Substitutions in a minibinder against an alphaproteobacterial response regulatory domain-containing protein

Target sequence: MTGPLSLLHVDDEDDIREVVSMALELDSAVTLSSAHSGEAALDLLRGGLRPDVILLDVMMPRLDGPGTLDQLRRLDGLETTPVIFMTARTQGEEVAHYLSLGSIGVITKPFDPLTLAGQVRDLLRGSRQ

Starting binder sequence: SEAEREAHRKFLKLLRYIYILITALEESGQLKRADRFKRLRERHIELYKEKVVRIREEEAANQ

The predicted pose of the binder on its target:
């Protein structure tokens, strides 16, 4: 645990959002915002929310993770905000694809709830100067 | 019903995650946080029971 971190988590599954909330409570420096869809995430961001990192599920109905990323990059102040995709698919070609979309990394599902915050912080550290 | 079985599968998955968290917190001596997660587990058990009741009522109304 190293410092304050504002995190936006986007996932359409209620149970996964609950587990992520519980897992991130293990890191008291994390402030969590949650959205149940790509559209809801964009509403929060248009309303002024500016997280330090966005944890973004890939497979969501209507507007998926890649589509959400594409749209949020068009908002002022979000051009370089770190995005981490969450996905069940971890083969090298798929990971390279998500990196090519401008994410800083991928977290696989099922994830380890004990280490989730650490994984996010590790990816952020790896992407920084 | 299939709706009940799906609700049950999702509930069991959630309980498994919560079990992992509680066990690790107890083993590391974080008993207050473990107790809070145990209360959250009980809350989710009650929500699941309510969900099953709603599914059965909806299915009965649609016969």
């Amino acid at each position: 645990m190293t410092g304050p971190l504002s995190l936006l988590h986007v996932d359409d599954e209620d149970d996964i959002r609950e587990v992520v909330s519980m897992a991130l409570e293990l890191d008291s420096a994390v402030t969590l915002s949650s959205a149940h869809s790509g559209e809801a995430a964009l509403d929060l961001l248009r309303g002024g929310l500016r997280p330090d990192v966005i944890l973004l599920d890939v497979m969501m109905p209507r507007l998926d993770g890649p589509g959400t990323l594409d749209q949020l990059r068009r908002l002022d102040g979000l051009e370089t905000t770190p995005v981490i995709f969450m996905t069940a698919r971890t083969q090298g070609e798929e990971v390279a694809h998500y990196l090519s979309l401008g994410s800083i990394g991928v977290i696989t599902k099922p994830f380890d709830p004990l280490t989730l915050a650490g994984q996010v912080r590790d990816l952020l550290r790896g992407s920084r100067q | 019903s299939e709706a009940e079985r799906e609700a049950h599968r999702k509930f069991l998955k959630l309980l498994r995650y919560i079990y992992i968290l509680i066990t690790a917190l107890e083993e590391s001596g974080q008993l207050k946080r473990a107790d809070r997660f145990k209360r959250l587990r009980e809350r989710h058990i009650e929500l699941y029971k309510e969900k099953v009741v709603r599914i059965r009522e909806e299915e009965a109304a649609n016969q």

The site on the target comprised a helical stretch from Asp15 to Leu26 and nearby loop residues, including Glu13, Pro110, Phe111, Pro113 and Leu114. It mixed nonpolar side chains such as Val19 and Met22 with acidic ones such as Glu18 and Glu25, and the binder approached it with two helices. All structures and outcomes described here were predicted computationally, and none was measured. Each variant was compared with the baseline, meaning the best design up to that point.

The binder bearing K13Q was predicted to outperform the starting design by a wide margin. Lys13, on binder helix 1, had made no stable contact, whereas Gln13 rested against target Pro110. Elsewhere, binder Lys10 gained a salt bridge to target Glu13, binder Tyr17 reached Pro110, and binder His44 formed a hydrogen bond to target Asp15. The shorter, neutral side chain may have let the whole interface settle more closely. K13Q was carried forward.

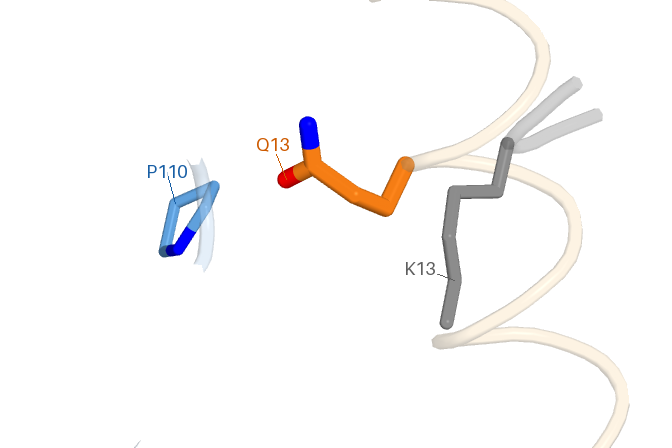
K13Q beside target Pro110, with the old side chain in gray, the new one in orange and the target in blue. Throughout, dashed lines are the polar contacts of just the one model drawn; some don't hold up in repeat predictions, and the text doesn't count them.

Predicted affinity with L21K declined steeply from the baseline. Leu21, on binder helix 1, had nestled among target Met22, Leu26 and Pro113, and with lysine the binder could not be placed reliably. The cost of burying a charge among nonpolar groups was the likely cause.

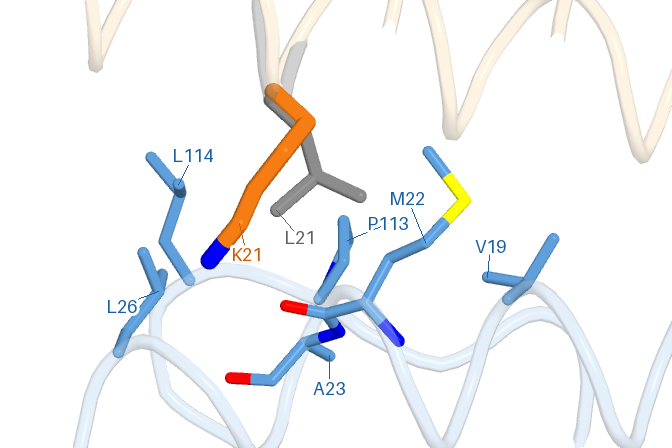
L21K, superimposed on the earlier design's pose, near target Met22, Leu26 and Pro113.

Modelled binding rose with L25T. Both leucine and the smaller, more polar threonine only grazed target Leu26 from this position on binder helix 1, so the contacts did not explain the gain. L25T joined the baseline.

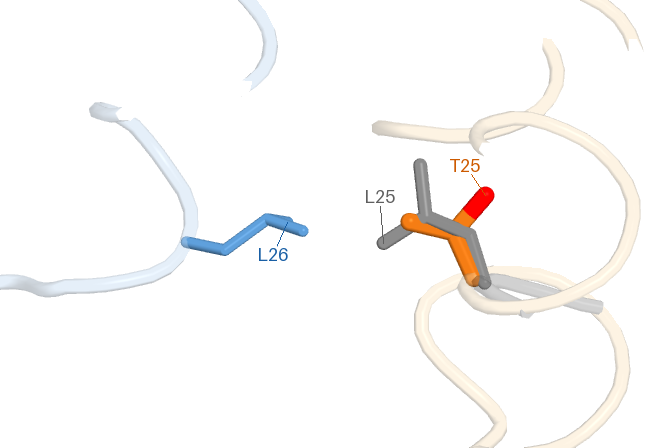
L25T beside target Leu26.

R33M was a predicted setback. Arg33, on binder helix 2, had formed a salt bridge with target Glu25, which methionine could only lean against. Binder Phe37 also lost contact with Glu25. A new salt bridge between binder Arg43 and target Glu18 apparently failed to compensate, and arginine was retained.

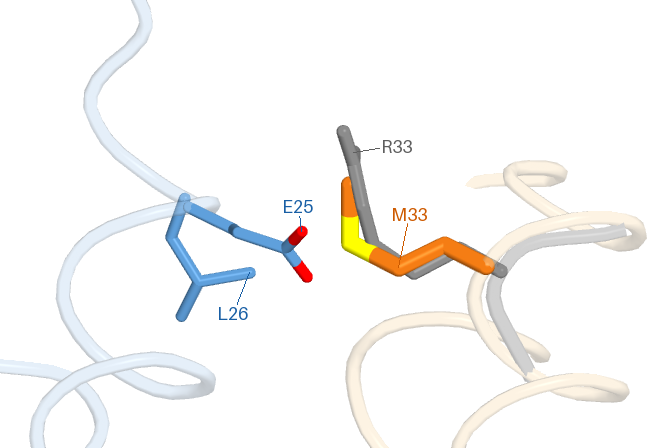
R33M near target Glu25 and Leu26.

Y17L produced weaker computed binding. Tyr17, on binder helix 1, had lain against target Val19, Pro110, Phe111 and Pro113 and hydrogen-bonded to the Phe111 backbone. Leucine lost that bond and the Pro110 contact, although binder Leu14 and Ile18 now touched Val19. The reach and hydroxyl group of tyrosine probably suited this loop better than a short aliphatic side chain.

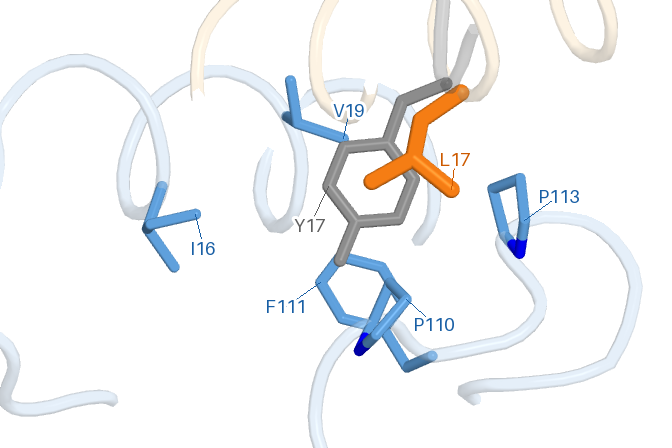
Y17L among target Ile16, Val19, Pro110, Phe111 and Pro113.

The binder bearing F37L was predicted to fall far short of the baseline. Phe37, on binder helix 2, had spanned target Met22 and Glu25, but leucine reached only Met22. Binder Ile18 and Leu40 also lost contact with Met22. New contacts from binder Arg33, Arg36 and Arg43, to the Glu25 backbone, Met22 and Glu18 respectively, did not rescue the variant, suggesting that the broad ring helped organize the packing around Met22.

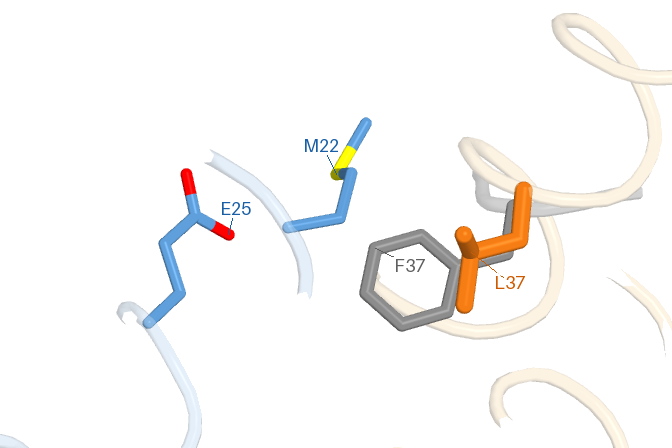
F37L near target Met22 and Glu25.

Expected affinity with H44W declined sharply. His44, on binder helix 2, had hydrogen-bonded to target Asp15 and rested against Glu18. Tryptophan instead hydrogen-bonded to Glu18 and touched target Val19 and Met22, while binder Arg43 paired with Glu18 and binder Leu21 lost contact with target Leu26. The bulkier ring may have fitted this acidic edge poorly despite its new contacts.

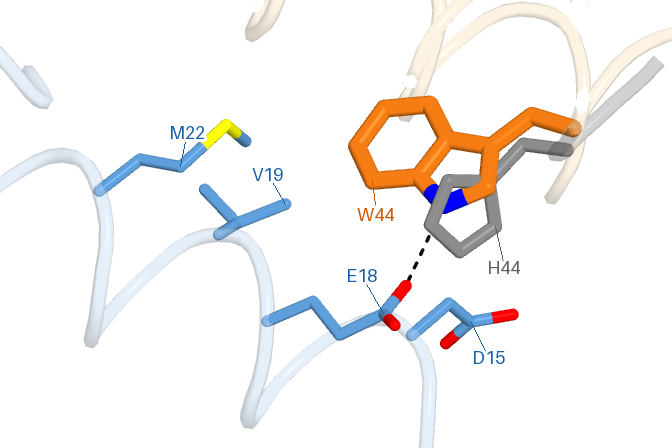
H44W among target Asp15, Glu18, Val19 and Met22.

Predicted binding rose with I18F. Both residues contacted target Met22 from binder helix 1, and the only other change was that binder Leu21 no longer touched target Leu26. Aromatic rings often pack favorably against methionine, which could account for the gain, though the contacts alone did not establish this. I18F was carried forward.

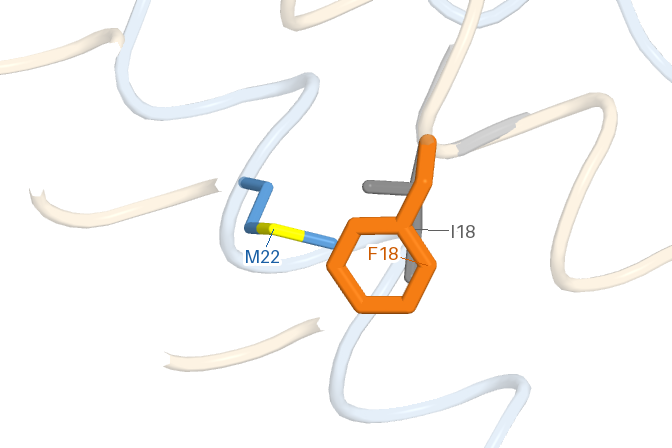
I18F beside target Met22.

L40K was likely neutral, with predicted binding close to the baseline. Lysine preserved the contacts that Leu40, on binder helix 2, had made with target Glu18 and Met22, and added a salt bridge to Glu18. The cost of partly desolvating the charges may have cancelled the benefit. Leucine was retained.

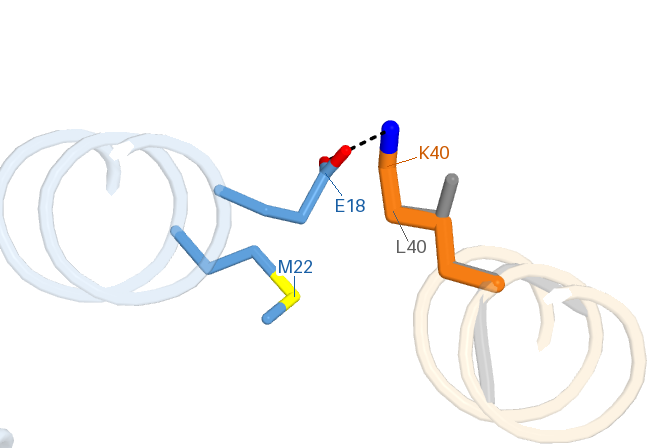
L40K near target Glu18 and Met22.

R33E produced much weaker modelled binding. Binder Arg33 had lain along target Glu25 and paired with its charge, whereas glutamate made no lasting contact with the target. Together with the milder loss from R33M, this suggested that removing the positive charge forfeited an attraction and reversing it added repulsion.

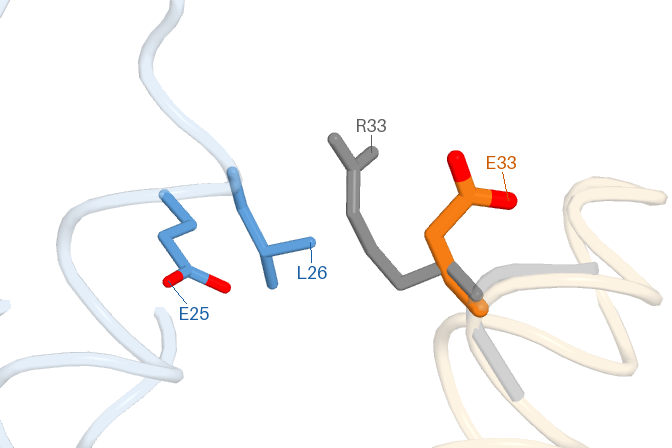
R33E near target Glu25 and Leu26.

The binder bearing L21H greatly underperformed the baseline in the predictions. Binder Leu21 had contacted target Met22 and Pro113, and histidine left the arrangement of the complex uncertain. As with lysine, a polar side chain appeared ill suited to this nonpolar patch, even one that need not be charged.

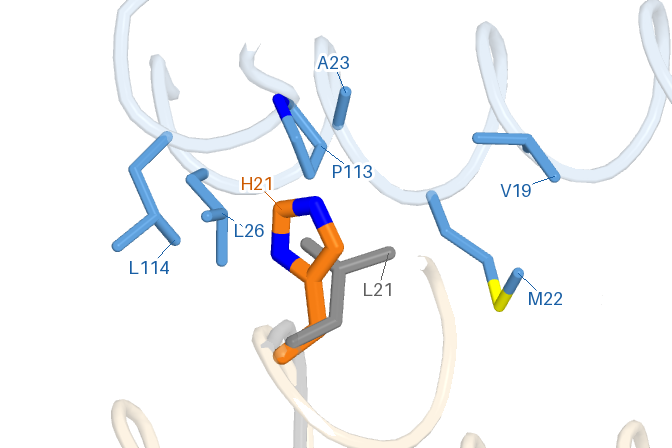
L21H, superimposed on the earlier design's pose, near target Met22, Leu26 and Pro113.

Computed affinity with F37R fell far below the baseline. Binder Phe37 had covered target Met22 and Glu25, and although arginine could in principle pair with that glutamate, no dependable bound arrangement emerged. Taken with F37L, the result pointed to a need for a large, flat, nonpolar surface here.

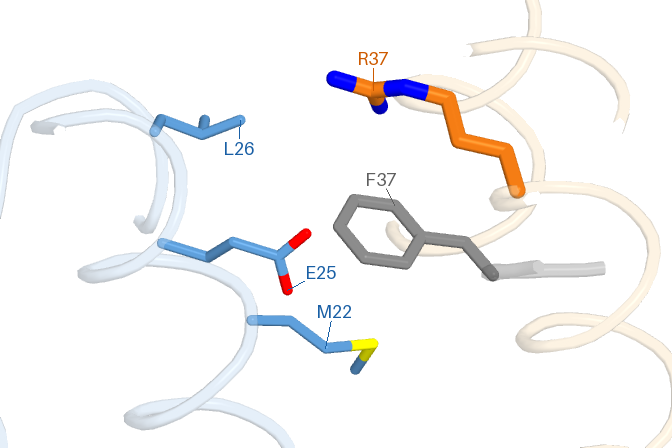
F37R, superimposed on the earlier design's pose, near target Met22, Glu25 and Leu26.

Predicted binding stayed about level with K10R. Lysine and arginine each formed a salt bridge from binder helix 1 to target Glu13, so either positive group seemed adequate. The baseline kept lysine.

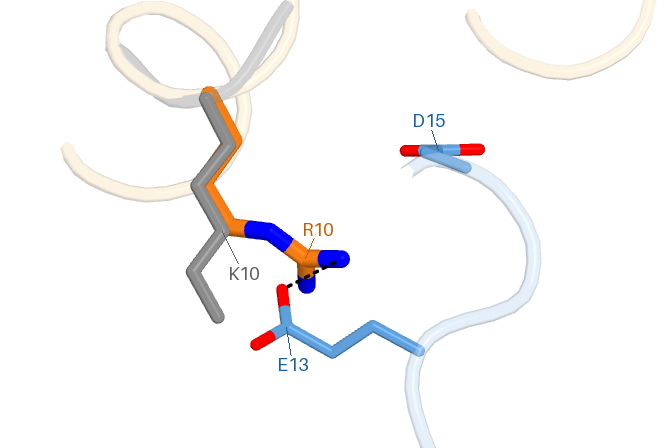
K10R near target Glu13 and Asp15.

L14H was a setback in the predictions. Leu14, on binder helix 1, had rested against target Asp15, and histidine kept that contact while also reaching target Ile16. The contacts did not explain the loss, although partial burial of a polar ring may have contributed.

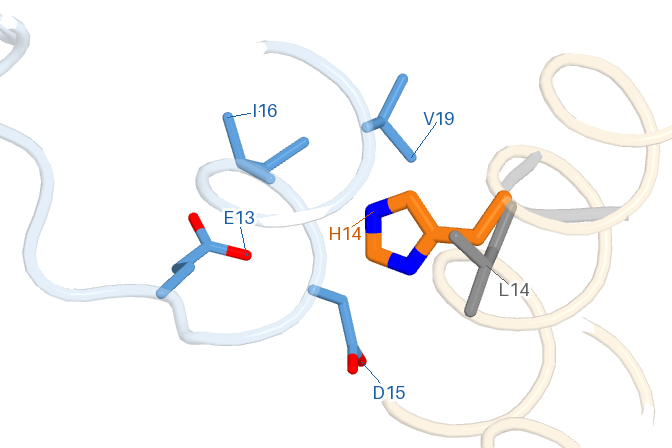
L14H among target Glu13, Asp15, Ile16 and Val19.

I20K left modelled binding essentially unaltered. Like Ile20 on binder helix 1, lysine contacted target Pro113 and Leu114, and it added a salt bridge to target Asp112. Its aliphatic stem presumably stood in for isoleucine, but the extra charge pair brought no evident benefit, and the substitution was not kept.

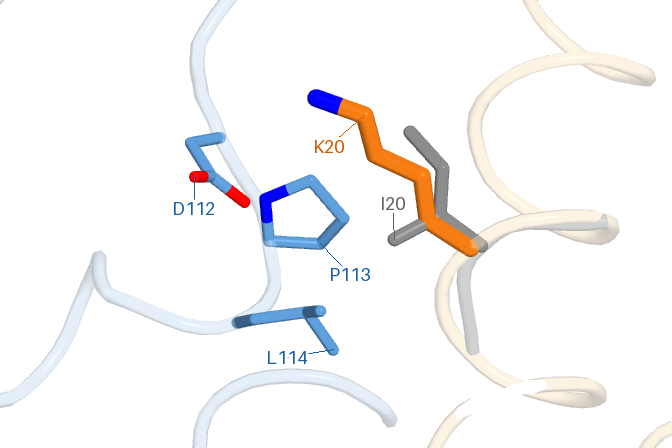
I20K near target Asp112, Pro113 and Leu114.

The binder bearing I20V was predicted to perform much like the baseline. Valine maintained the contacts of binder Ile20 with target Pro113 and Leu114, suggesting that the extra carbon of isoleucine mattered little. The baseline was unchanged.

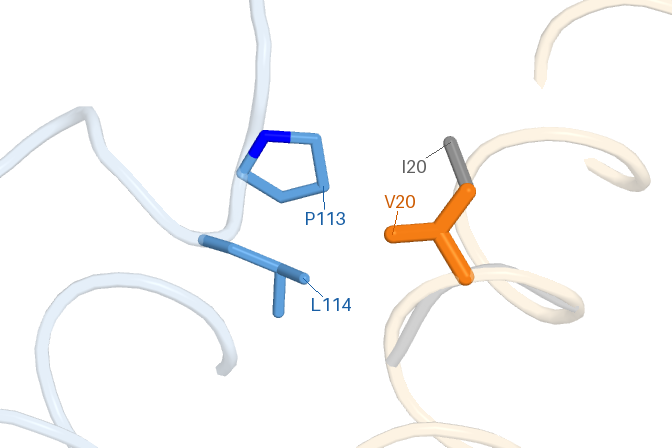
I20V near target Pro113 and Leu114.

The highest-ranked design carried K13Q+I18F+L25T. It was predicted to bind far better than the starting design, and its interface was modelled with confidence.

Final binder sequence: SEAEREAHRKFLQLLRYFYILITATEESGQLKRADRFKRLRERHIELYKEKVVRIREEEAANQ

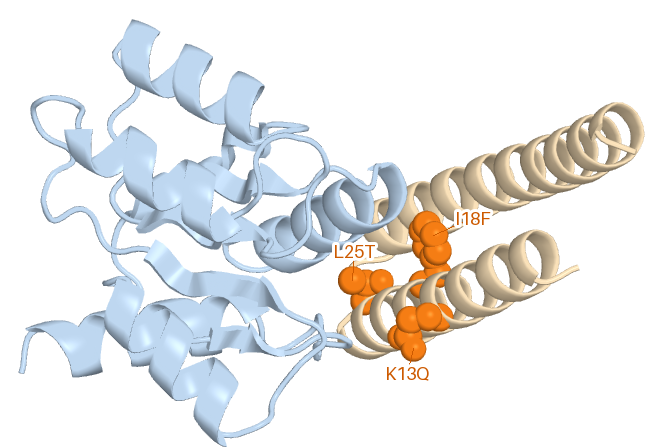
The whole final complex, with the target in pale blue, the binder in pale orange and the K13Q+I18F+L25T side chains as orange spheres.

Overall, the predictions favored a nonpolar center built around target Met22, with leucine at binder position 21 and phenylalanine at positions 18 and 37. Against the target loop around Pro110, they favored tyrosine at binder position 17, which supplied both packing and a backbone hydrogen bond, and glutamine over lysine at position 13. Along the target's acidic residues, the preferred binder side chains were Arg33 opposite Glu25, His44 beside Asp15 and Glu18, and Leu14 against Asp15. Threonine ranked above leucine at the peripheral binder position 25. Other binder positions were more permissive: 10 accepted lysine or arginine, 20 accepted isoleucine, valine or lysine, and 40 accepted leucine or lysine, with no clear reward for added salt bridges. The predictions disfavored histidine at binder position 14, leucine at 17 and methionine at 33, and weighed most heavily against polar residues at 21, a negative charge at 33, loss of the aromatic ring at 37 and tryptophan at 44.